The site on the DNA replication/recombination mediator RecO N-terminal domain-containing protein, from Bacteria candidate phyla, posed a problem of mixed chemistry. Its largely helical surface set aromatic and aliphatic side chains among charged and polar ones, all to be accommodated by a 70-residue minibinder. The structures and binding outcomes described here were computed, not measured.

Target sequence: MIEYSTKAVVLKRVPKGDFDEVITLYTKDMGKISARAKGIRKITSKLSGHLQVGSLVTARLLRKTDIQLIDAFSHRSGLTGPLHRFLLFIEAMTHHDAPDLHFWYGVEYAVENSVFVSGPQELRNRVYRRFLDILGFGSKFAKCGNCGDGKIAYFLPSDIMFLCSNSMKKVASESHEVVEI

Starting binder: MSKEEIIKKLIYKLKRQGFSEFKDLLQDPEFQEFVENETIKKIKEFGGELNLSEEEMKEIAKEVVERLKK

Predicted structure:
Amino acid sequence: MIEYSTKAVVLKRVPKGDFDEVITLYTKDMGKISARAKGIRKITSKLSGHLQVGSLVTARLLRKTDIQLIDAFSHRSGLTGPLHRFLLFIEAMTHHDAPDLHFWYGVEYAVENSVFVSGPQELRNRVYRRFLDILGFGSKFAKCGNCGDGKIAYFLPSDIMFLCSNSMKKVASESHEVVEI
Amino acid sequence: MSKEEIIKKLIYKLKRQGFSEFKDLLQDPEFQEFVENETIKKIKEFGGELNLSEEEMKEIAKEVVERLKK
């Protein structure tokens, strides 16, 4: 049984049974993980307030056969539509147990400095292009994955696909994951 | 705490928080302005230990950005 402490961003929370949740975290030291938070749904839980979706936390974890989240601390919160899309981007573009320090430091900056809470659209677009470069999906010579047009404006993480504006309207207009770039 | 010490602390904090991944974006005026505004927010978070005017905070934020561009 090994205890870890790591910085992380809370990507999502899913109920598990009556009192527990499974928390998906993107972590500095362990990559993307799923951890069980026992008793977090109980009225007496003090942990729940520190695990708001989109928060940057310091998390204490126990590794057994699975991973248990035993403590967390955060000092910032605030979820916006752009931030929620960024969390979906992180989840879609990362693999479990695969740390990537360059990507982590970009995520840490973007969350800590409210890029997707208070940043203007053009800034968010440039930041996404930088994340894609870090991940090895450079946008400079990319073409639309639907029609081949060279003037891309969107990225669809689930398909790893660049899109022009016309194709985005046709194939991704109702997507919760598509990001403007 | 002197202005120089404040500037150095802010730059150190930004570099620890992954700013280097976005340094090239400082060529964009929108990113430059965003960094300045976030720096002012961080100065205000230092609380009552600092007796800085709004103009002094803006001056410090601009100097932080200029040094980060270096």

The binder's second helix lay against target Y105, G106, Y109 and R130, while its third reached V115 and L123. Each candidate was made from, and compared with, the incumbent, the best design so far.

## F19S/E38D

F19S/E38D in the binder was expected to lower affinity sharply. Binder F19, in helix 2, had rested against target Y109, while E38, in helix 3, had grazed target N113, S114 and S118. The candidate could not be placed reliably. Lost nonpolar contact was a plausible cause, although the two substitutions were not separated.

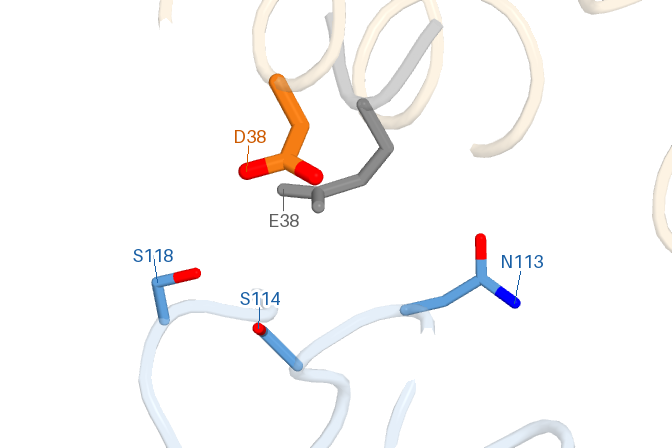
E38D is shown near target N113, S114 and S118, with the old side chain gray, the new one orange and target residues blue. Here and below, any dashes link polar atoms that lie close in one sampled model; the description keeps to bonds found in a majority of the models.

## E38Q

With E38Q, predicted engagement remained about steady. The binder's glutamine still brushed target N113 and S118, suggesting that negative charge mattered little at this peripheral position. The starting design remained the incumbent.

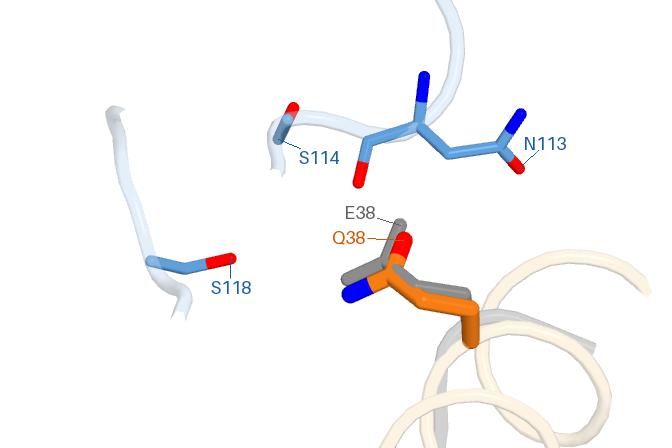
E38Q is shown beside target N113, S114 and S118.

## F22Q/D28W

For F22Q/D28W, binding was predicted to fall steeply. Binder F22, in helix 2, had nestled among target G106, Y109, V127, R130 and F131, and loop residue D28 had formed a salt bridge with target R126. No dependable bound arrangement emerged. Either an amide in that largely nonpolar setting or the loss of the ion pair could have been responsible.

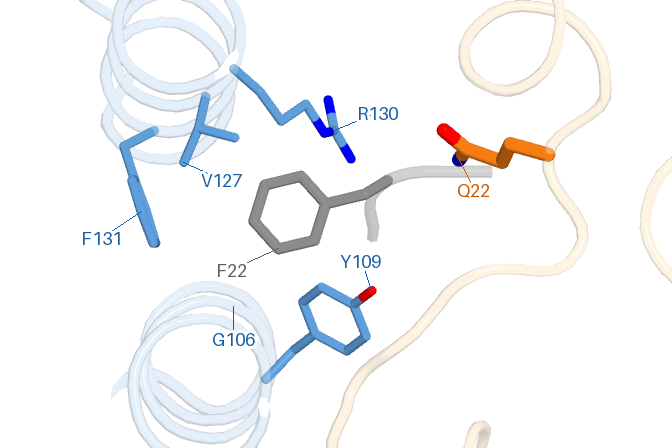
F22Q, laid onto the earlier design's pose, is shown among target G106, Y109, V127, R130 and F131.

## F22Y/L25D

F22Y/L25D looked, in the model, like a long step backward. It added a hydroxyl to the binder's enclosed F22 ring and put a carboxylate where L25, also in helix 2, had leaned on target R126. The binding geometry became uncertain. Both polar groups may have been costly to remove from water, but neither could be blamed alone.

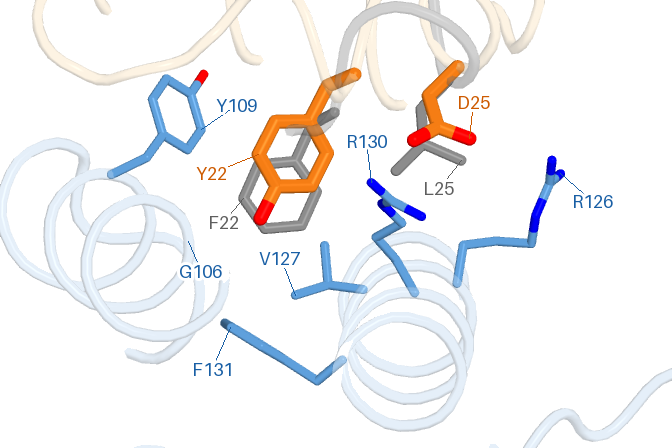
F22Y/L25D, laid onto the earlier design's pose, is shown with target G106, Y109, R126, V127, R130 and F131.

## F19E

Judged against the incumbent, F19E had a far looser predicted hold. Glutamate replaced the binder ring that had covered target Y109, and no trustworthy complex resulted. This single substitution suggested that the tyrosine needed a nonpolar partner at binder position 19.

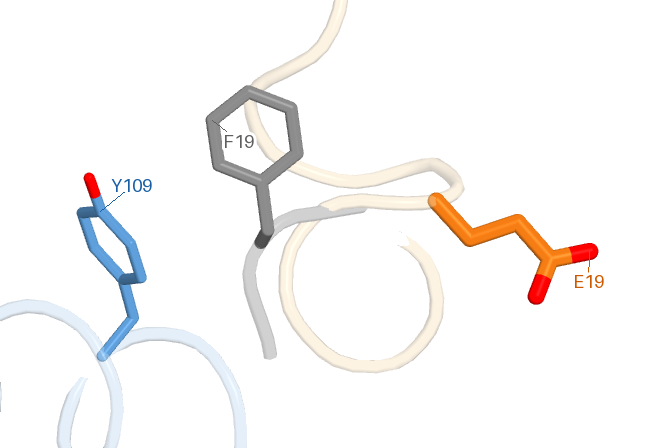
F19E is shown next to target Y109.

## E21N/K41Y

In E21N/K41Y, the binder's modelled hold was much weaker. Binder E21, in helix 2, had lain against target H102, Y105 and G106, hydrogen-bonded to H102, and engaged R130 through a salt bridge and a backbone hydrogen bond. Binder K41, in helix 3, had only skimmed target S118. Position 21 thus had more to lose, but without a reliable structure the cause stayed open.

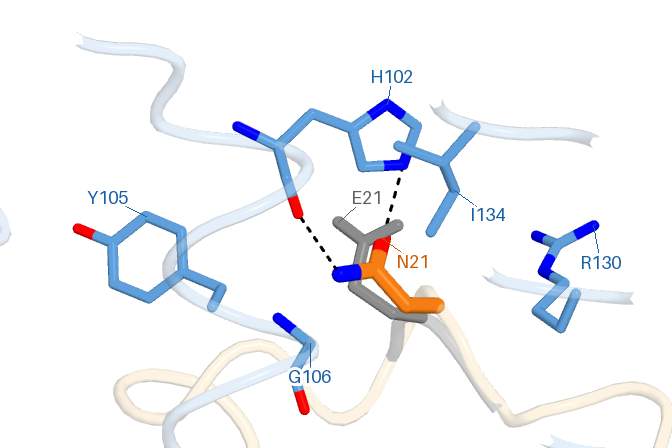
E21N is shown with target H102, Y105, G106, R130 and I134.

## E21V

E21V was expected to raise affinity. Valine gave up the contacts with target H102 and the salt bridge to R130, but kept the packing against Y105 and G106 and the backbone hydrogen bond to R130. Binder D24 now paired with that arginine. A compact hydrocarbon probably covered this patch at a lower desolvation cost than glutamate. The candidate became the incumbent.

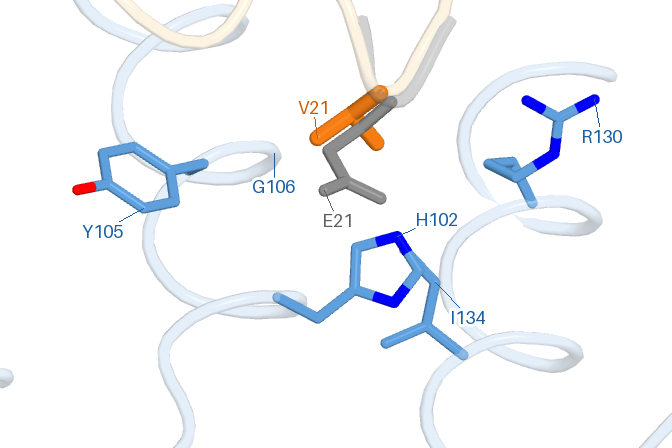
E21V is shown with target H102, Y105, G106, R130 and I134.

## E30N/F34I

With E30N/F34I, both in helix 3, predicted engagement faded badly. Binder position 30 stayed against target P120 but traded E122 for L123. Binder F34 had sat against target V115, G119 and L123, whereas isoleucine only grazed Y109, N113, V115 and L123.

Elsewhere, binder Q17 lost its backbone hydrogen bond with target Y109 and its contact with E112, and binder D24 lost its salt bridge. Poorer packing may have unsettled the wider interface, although neither substitution was tested alone.

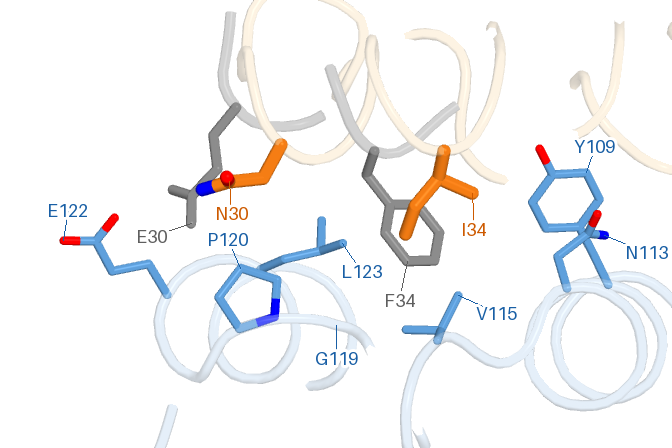
E30N/F34I is shown with target Y109, N113, V115, G119, P120, E122 and L123.

## F19I

For F19I, binding was predicted to rise. Isoleucine preserved the contact with target Y109, so an aromatic ring appeared unnecessary. Binder Q17 gained a hydrogen bond to target N113, while binder D24 lost its salt bridge to target R130. These exchanges did not clearly explain the gain. F19I was carried forward alongside E21V.

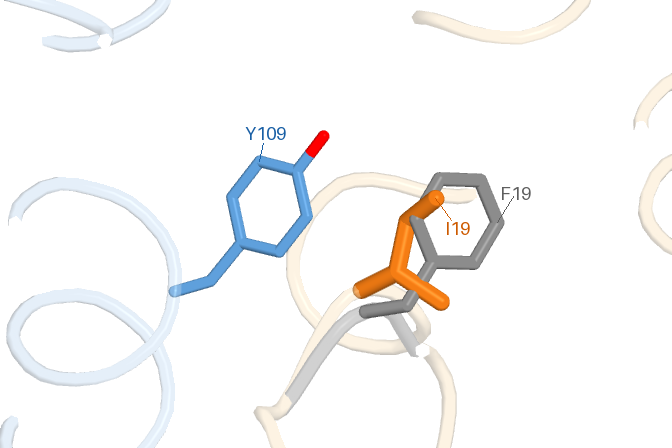
F19I is shown beside target Y109.

## Q32K

Q32K looked like a wash in the prediction. Neither side chain at this helix 3 position made lasting contact with the target. A hydrogen bond that binder E38 made to target S118 in the incumbent disappeared at little apparent cost. The substitution was not kept.

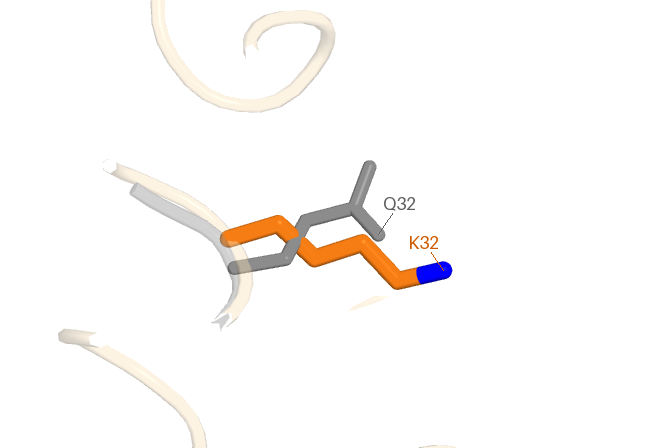
Q32K is shown with no target residue close enough to be drawn.

## V21A

Against the incumbent, V21A had a much looser computed hold. Alanine retained contact with target Y105 and the backbone hydrogen bond to R130, but no longer reached G106, and binder E38 lost its bond to target S118. New contacts from binder D24, L25 and F34 to target R130, V127 and N113, respectively, did not compensate. A methyl group was probably too small to fill the space.

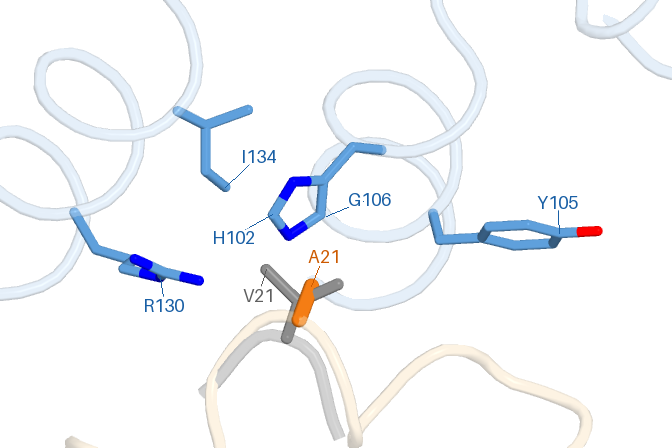
V21A is shown with target H102, Y105, G106, R130 and I134.

## R16E/S20F

In R16E/S20F, the binder's predicted hold was stronger. Binder R16, in helix 1, had placed a positive charge near target K7, whereas glutamate lightly touched target Y105 and E108. In helix 2, S20 had lacked a steady partner, but phenylalanine settled against target Y105. Relief of repulsion, added aromatic packing or both could have helped. Both substitutions joined the incumbent.

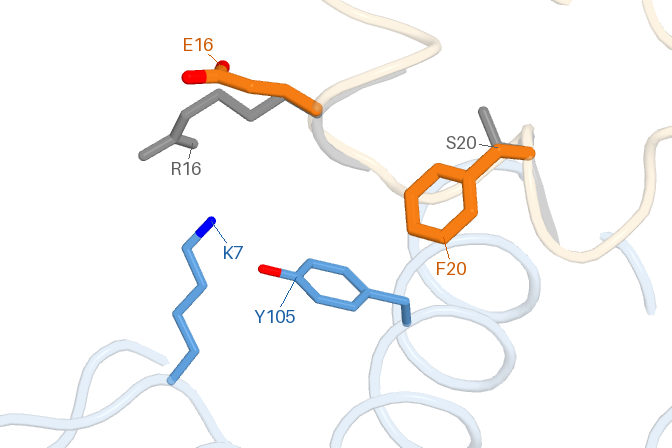
R16E/S20F is shown with target K7 and Y105.

## E38Q in a new background

E38Q was expected to leave affinity essentially intact. In this incumbent, binder E38 hydrogen-bonded to target S118, while glutamine merely brushed N113 and S118. That bond again seemed dispensable, perhaps because water could replace it. The incumbent stood.

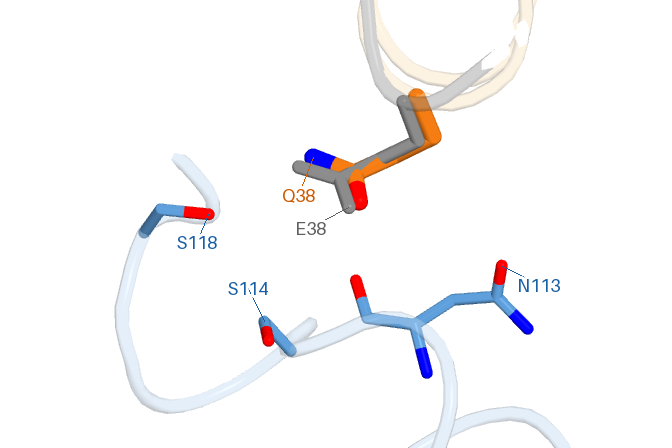
E38Q is shown near target N113, S114 and S118.

## V21F

With V21F, modelled engagement faded markedly. The ring met target H102 and Y105 and the backbone hydrogen bond to R130 survived, but contact with G106 was lost. Binder E30 gained contact with target E122. Phenylalanine was probably too bulky to sit where valine had, and valine was retained.

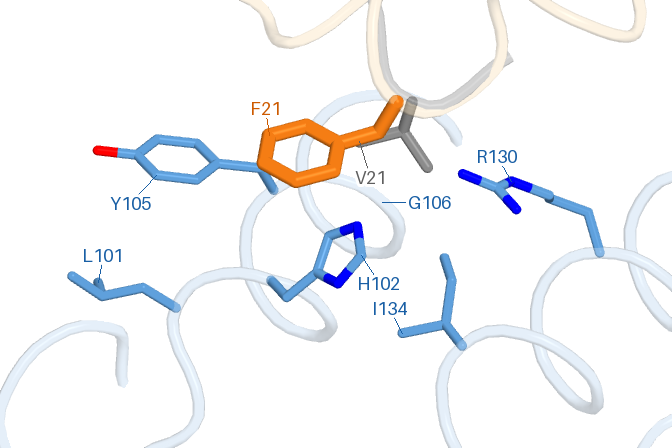
V21F is shown among target L101, H102, Y105, G106, R130 and I134.

## I19Y

For I19Y, binding was predicted to fall a long way. Tyrosine still lay against target Y109, so the contacts did not explain the loss. A poorly accommodated hydroxyl would have been consistent with the earlier candidates carrying serine or glutamate at binder position 19.

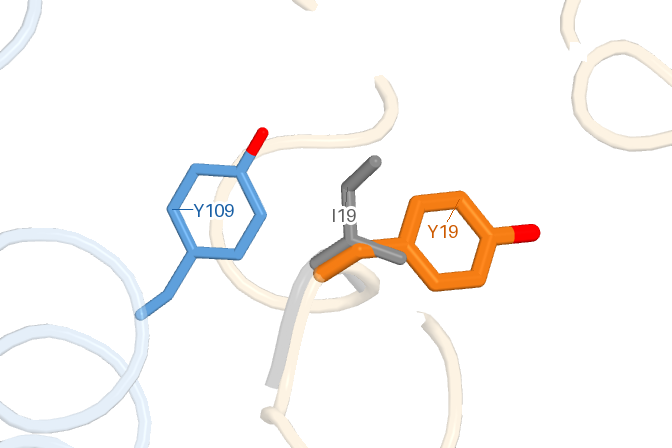
I19Y is shown next to target Y109.

## I19F

The reversion I19F looked about even in the model, and isoleucine stayed. Contact with target Y109 persisted and binder D24 regained its salt bridge to target R130, while binder Q17 lost its hydrogen bond to target N113 and binder L25 left target R126. Isoleucine's earlier advantage apparently depended on its surroundings. The contrast with tyrosine further implicated the hydroxyl.

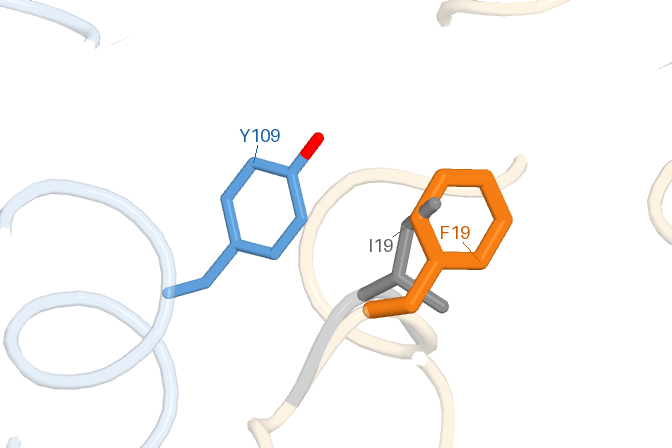
I19F is shown beside target Y109.

## What the target favored

The best design carried R16E/F19I/S20F/E21V. It was predicted to bind far better than the starting design, through a confidently modelled interface.

Final binder: MSKEEIIKKLIYKLKEQGIFVFKDLLQDPEFQEFVENETIKKIKEFGGELNLSEEEMKEIAKEVVERLKK

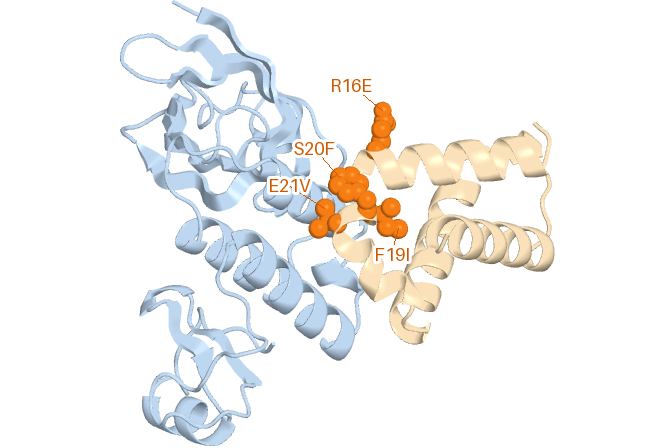
The final complex is shown with the target pale blue, the binder pale orange and side chains that differ from the start as orange spheres.

The predictions favored a nonpolar face on binder helix 2: isoleucine or phenylalanine at 19 against target Y109, compact valine at 21 over target Y105 and G106, and F22 among target Y109, V127 and F131. Binder F20, against target Y105, was favored together with E16, which removed a positive charge near target K7.

Binder F31 and F34 extended the nonpolar surface toward target L123, while binder L25 and D28 engaged target R126. Binder Q17 hydrogen-bonded to the backbone of target Y109 and, like binder K42, to target N113. The individual worth of these contacts, and of F22's, was not isolated.

The predictions disfavored polar groups at binder position 19 and either alanine or phenylalanine at 21, as well as paired substitutions that made 22 more polar or shrank 34. The changes tried alone at peripheral positions 32 and 38 made little difference.